Client: The target is the molybdopterin synthase sulfur carrier subunit from Gammaproteobacteria.

Target sequence: MVEVLFFARIREQLGVDRLSLALPSAPINLQQFKQYLIENNDPSWAEVLLADNVVKAVNQEVVDDNHCLSEGDEIAFFPPVTGG

Starting nanobody: QVQLVESGGGLVQPGGSLRLSCAASGFTFDDYRMNWVRQPPGKGLEWVSDISSRDGTTTYADSVEGRFTIIRDNDKKMVYLQMTSLKTEDTAVYYCARGLLLKGPGGPDHVVDYEGQGTQVTVSS

Structure prediction before any mutation:
């Protein structure tokens, strides 16, 4: 199982603060996992999760979309903020 | 649970002043960097200012430097944004936000993990 956390306005935009689910495949990277989340929830999630400069973290460390996920990971999404 | 409640927004004319307030509860306020961010109409979030928890060091976006002042009161758990010389482009919903520091590939990254419901500032003649 992985835990997925949505912070700040992302939580409000999606209407959910966290999910717990098994990884759909192995190996899987964060880009593929975002697509899985979109396909299995709502198409409107694409606008939120795929936005430029959304900050992604795995186990409290900022990562890029090529980061490979493992069972037991905690995945967090933070809103993009320009100028910071 | 973390709560941030902004107030003090309103309608002002260009060149005017406003002071925004943010009441924080549900966390150890003294340990966190605090931010003001804003969302202009039809645009994304724009960072405005932050203030360090430890020494009170402040930083500002270039667009507001010299006009805005961020202030924190750790005893009252309050953050303020004193705005002067307001311009029409300052029109936005202003959010108080709690800062979080994460490890990143290029060193520490600052993110915001909680924000309030916001307060509307409208600068119009």

Consultant: Every structure and outcome here is a computer prediction, with no laboratory measurement behind it.

Client: Numbering each chain sequentially, how does L to W at binder position 102 alter the interaction?

Consultant: The predicted interaction is diminished. L102 rests against the target's Q60, V62 and F78, and with tryptophan the binder has no reliable placement. The larger ring may not fit there. The starting design remains the current lead.

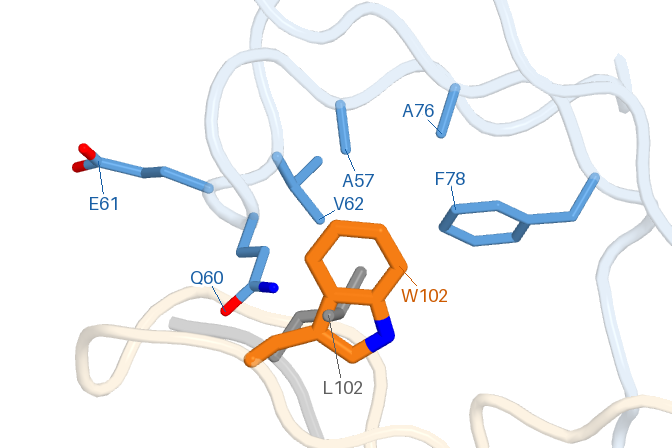
L to W at position 102, with the old side chain gray, the new one orange, and target residues including Q60, V62 and F78 blue. Only one of the repeated predictions is pictured each time, with dashes for its possible hydrogen bonds; the text goes by what most predictions agree on, which may be fewer bonds.

Client: Do T to A at 28, P to I at 105 and V to L at 112 help or harm?

Consultant: They harm predicted binding. In the current lead, T28 makes no lasting contact, P105 leans on target V62, and V112 grazes target A8, F78, P79 and V81. The variant's pose is uncertain, and no single mutation can be blamed.

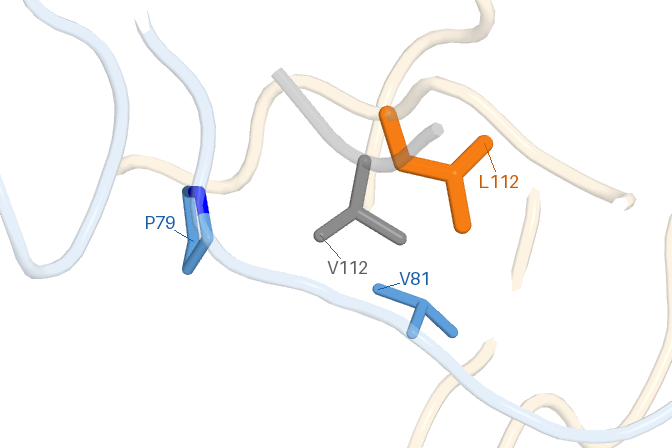
V to L at position 112, beside target P79 and V81.

Client: Gain, loss or neutral: L to I at 100, K to S at 103 and D to M at 113?

Consultant: A predicted loss. L100 touches target F78, while K103 meets target E61 and pairs backbones with V62. D113 lies against target F7 and F78, with backbone hydrogen bonds to A8 and R11. Without a dependable pose for the variant, I cannot tell which contact suffers.

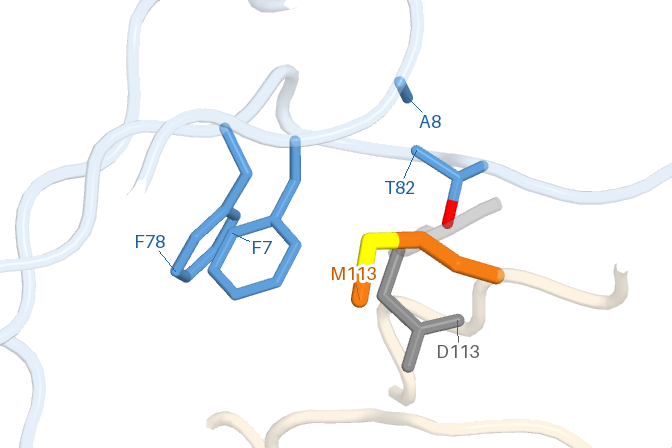
D to M at position 113, with target F7, A8, F78 and T82.

Client: Do L to N at 101, G to T at 104 and D to I at 109 weaken binding?

Consultant: No, predicted binding looks about the same. Position 101 makes no steady contact either way. T104 settles against target V62, which glycine only brushed, and position 109 shifts from target V62 to V55. K103 adds a backbone hydrogen bond to target Q60, but W47, P105 and V111 lose their packing against target G83, V62 and V55, respectively. These changes may cancel out, and the current lead stays.

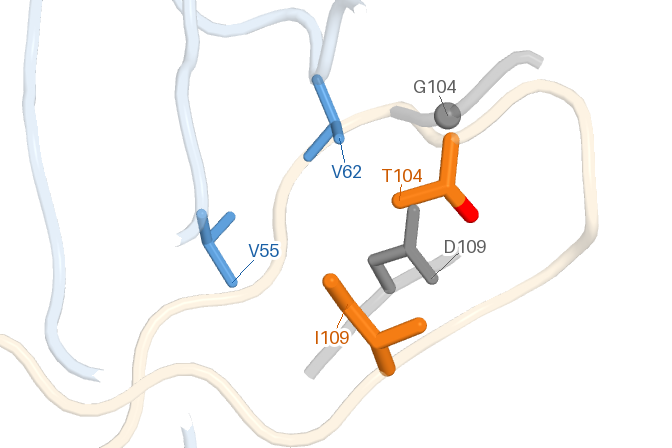
D to I at position 109 and G to T at 104, with target V55 and V62.

Client: What do K to H at 103, D to L at 109 and D to F at 113 do to the interaction?

Consultant: They diminish it in the prediction, leaving no trustworthy pose. The original residues reach both the target's E61 and V62 stretch and its F7 and F78 patch. Phenylalanine might crowd the latter, but this step does not isolate it.

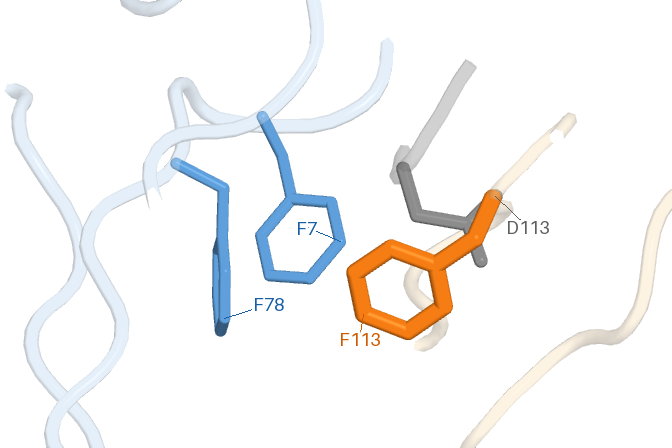
D to F at position 113, near target F7 and F78.

Client: Tell me plainly whether L to R at 100, K to H at 103 and D to E at 109 help or harm.

Consultant: They help predicted binding greatly, and this becomes the current lead. Where leucine packed against target F78, R100 only skims F7, Q60 and F78. H103 keeps the backbone bond to target V62 but loses the E61 contact, and E109 touches V62 as aspartate did. These contacts do not explain so large a gain.

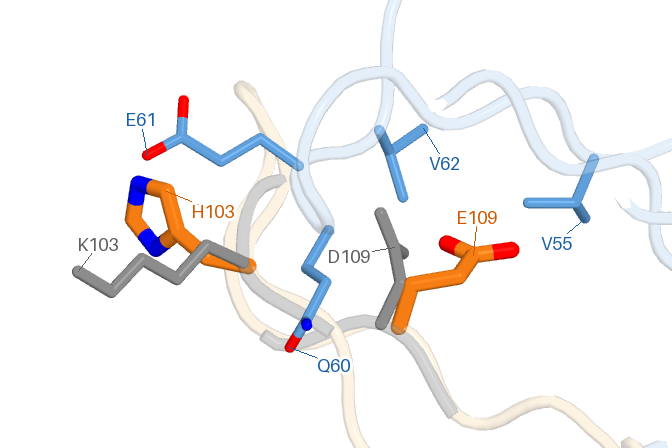
K to H at position 103 and D to E at 109, with target V55, Q60, E61 and V62.

Client: How would you label V to L at 111, D to P at 113 and Y to L at 114?

Consultant: A large predicted loss, with no settled pose. V111 sits against target V55 and F78, and Y114 against target R11. Proline lacks an amide hydrogen and restricts the backbone, so it could upset position 113's pairing with target A8, though the other mutations may contribute.

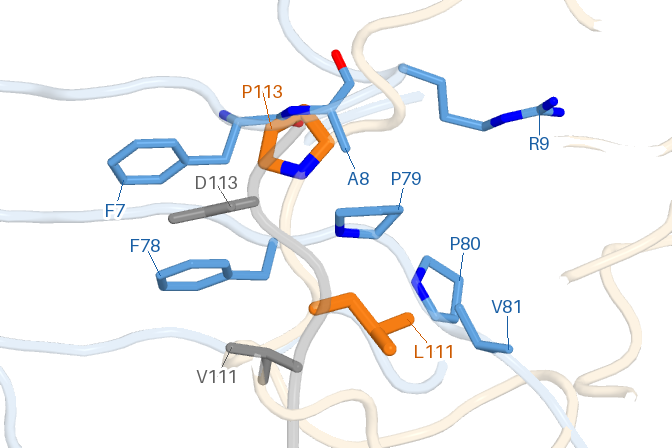
D to P at position 113 and V to L at 111, laid onto the current lead's pose near target F7, A8 and F78.

Client: Does D to Y at 113 alone weaken binding?

Consultant: Yes, predicted binding falls sharply, and the binder cannot be placed reliably. Aspartate fits beside target F7 and F78 while its backbone bonds to A8. A bulky ring plausibly disturbs that close approach.

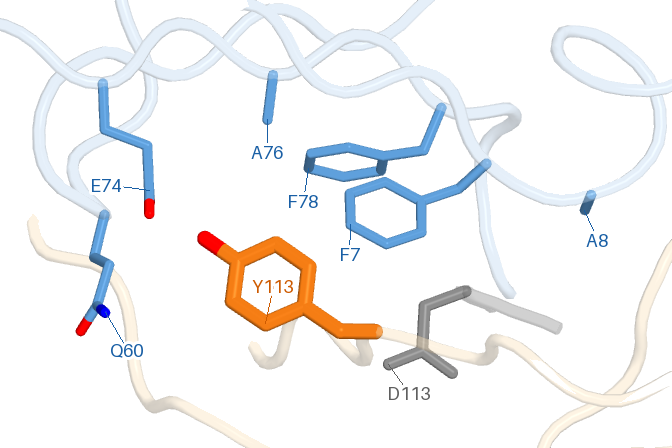
D to Y at position 113, among target residues including F7, A8 and F78.

Client: How is the interaction altered by E to Q at 109, D to P at 113 and Y to H at 114?

Consultant: It is predicted to be greatly diminished. The replaced residues contact target V62, the patch around F7, and R11, respectively. Proline is again a suspect, but there is no credible pose to inspect.

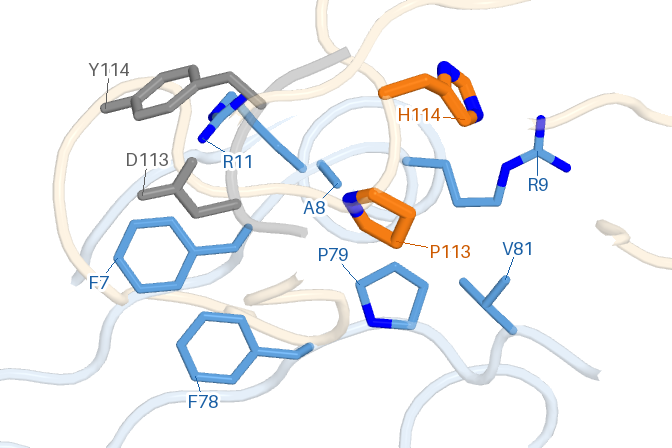
D to P at position 113 and Y to H at 114, laid onto the current lead's pose near target F7, A8 and R11.

Client: Help or harm: G to N at 104, V to W at 111 and Y to W at 114?

Consultant: Severe harm, as modelled. G104 only brushes target V62, whereas V111 and Y114 nestle against the target. All three side chains grow, so crowding is possible, although the new arrangement is unresolved.

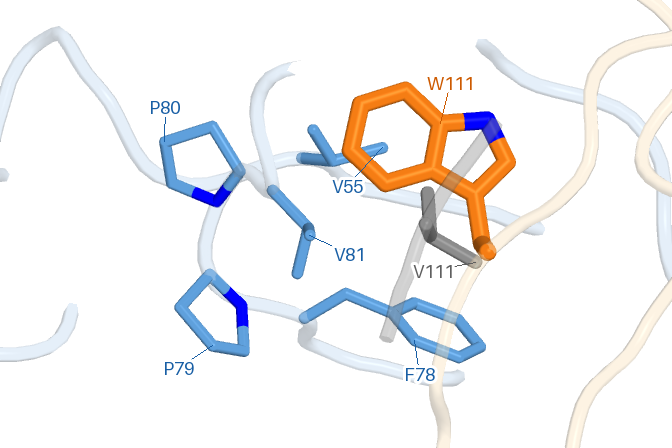
V to W at position 111, with target V55, F78 and P79 to V81.

Client: Is R to L at 100, H to K at 103 and V to M at 111 a gain, a loss or neutral?

Consultant: A large computed loss, without a dependable pose. This step undoes two mutations from the earlier successful trio and lengthens the side chain facing target V55 and F78. Either could matter.

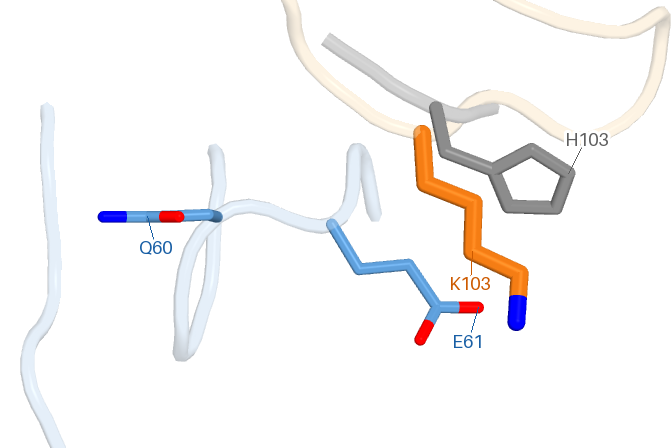
H to K at position 103, beside target Q60 and E61.

Client: Is binding weakened by H to K at 103, E to I at 109 and V to Y at 111?

Consultant: Yes, it is expected to be much weaker. H103 and E109 engage target V62, and V111 meets V55 and F78. The new contacts are uncertain, but enlarging position 111 again accompanies a loss.

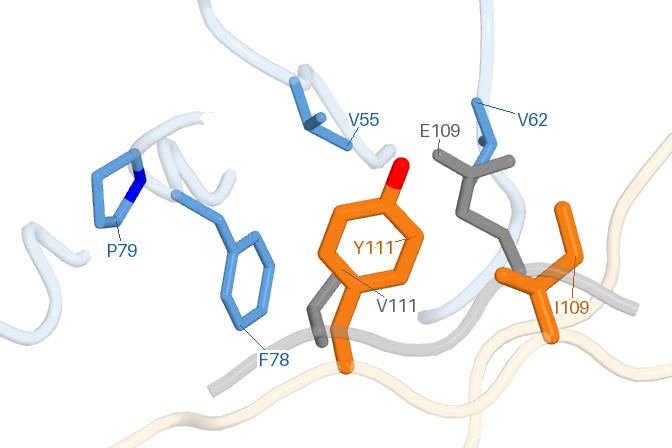
V to Y at position 111 and E to I at 109, with target V55, V62, F78 and P79.

Client: What does V to W at 111 do by itself?

Consultant: It greatly diminishes the modelled interaction, and no convincing pose remains. This isolates the position, suggesting that the hydrophobic surface at target V55 and F78 has room for compact valine but not a large ring.

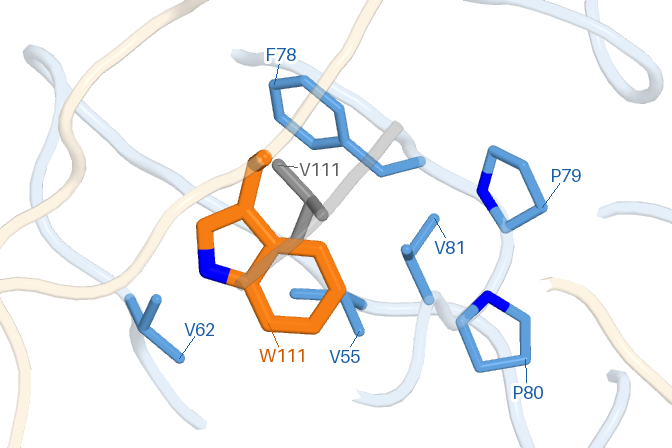
V to W at position 111, near target residues including V55, V62 and F78.

Client: Does E to Y at 109 help or harm?

Consultant: It helps predicted binding, so Y109 joins the current lead. Both residues lie against target V62. An aromatic ring probably suits that nonpolar side chain better than charged glutamate does.

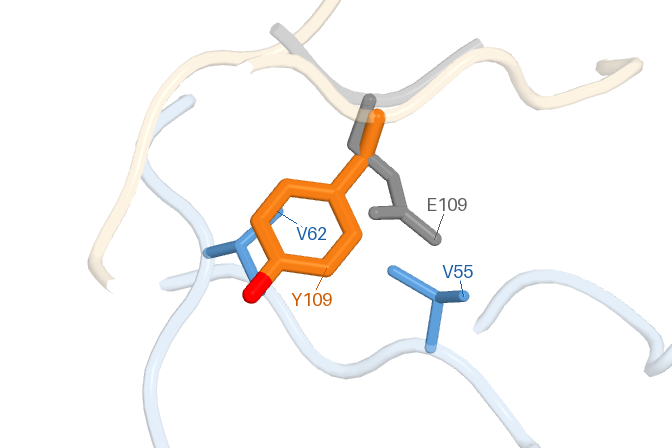
E to Y at position 109, with target V55 and V62.

Client: Which label fits H to N at 103?

Consultant: Neutral, by prediction, so the current lead keeps histidine. Both residues form the backbone hydrogen bond with target V62, which may be why the side chain matters little in this swap.

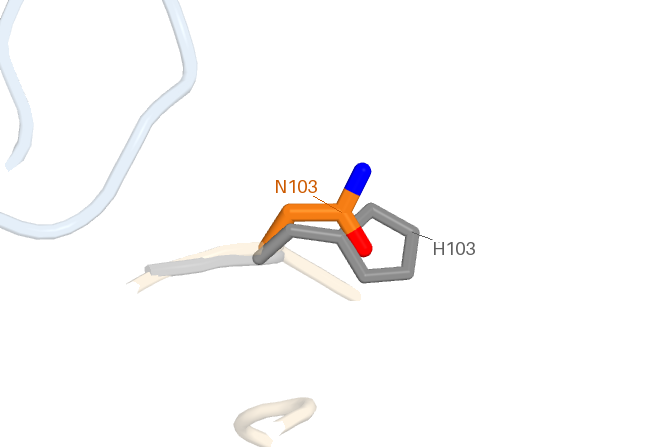
H to N at position 103, with no target residue close enough to draw.

Client: Do H to K at 103, P to V at 108 and D to E at 113 weaken binding?

Consultant: No, they strengthen predicted binding, and all three are kept. K103 retains the backbone bond to target V62, and V108 grazes target G84 where proline had no steady contact. E113 keeps the target F7 contact and A8 backbone bond but loses its packing against F78. Elsewhere, R100 gains a hydrogen bond to target Q60, while L102 and P105 regain packing against Q60 and V62, respectively. No single mutation can take the credit.

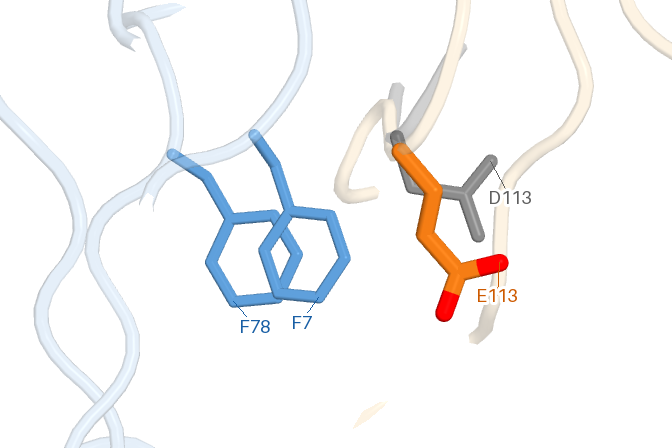
D to E at position 113, beside target F7 and F78.

Client: Which variant ranks highest overall?

Consultant: That one, carrying R100, V108, Y109 and E113. It ranks far above the start, with moderate confidence in its predicted interface.

Its sequence: QVQLVESGGGLVQPGGSLRLSCAASGFTFDDYRMNWVRQPPGKGLEWVSDISSRDGTTTYADSVEGRFTIIRDNDKKMVYLQMTSLKTEDTAVYYCARGRLLKGPGGVYHVVEYEGQGTQVTVSS

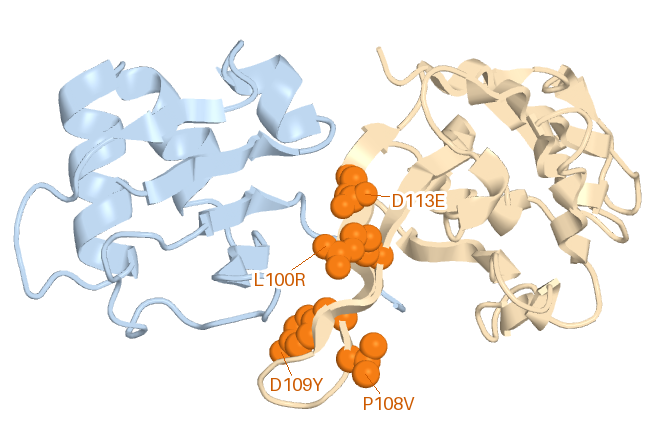
The final complex, with the target pale blue, the binder pale orange and side chains that differ from the start as orange spheres.

Client: What does this target want from a binder?

Consultant: The predictions favor backbone pairing supported by closely fitted side chains. Binder L45 and W47 pair with target T82 and pack along the target's tail. Q39 hydrogen-bonds to target R9, and E115 forms a salt bridge with it. None of these four is varied, so their importance is inferred from contacts.

In the binder's long loop, positions 103 and 113 pair backbones with target V62 and A8. Position 103 accepts lysine, histidine or asparagine in suitable backgrounds, while the best variants keep aspartate or glutamate at 113. Around target V55, V62 and F78, the predictions favor leucine at 102, tyrosine at 109 and compact valine at 111. R100 reaches target Q60 and Y114 rests on target R11, though neither is tested alone.

The predictions argue most directly against tryptophan at 102 or 111 and tyrosine at 113. Other larger residues at 111, and proline or hydrophobic residues at 113, also fare poorly, but appear only alongside other mutations.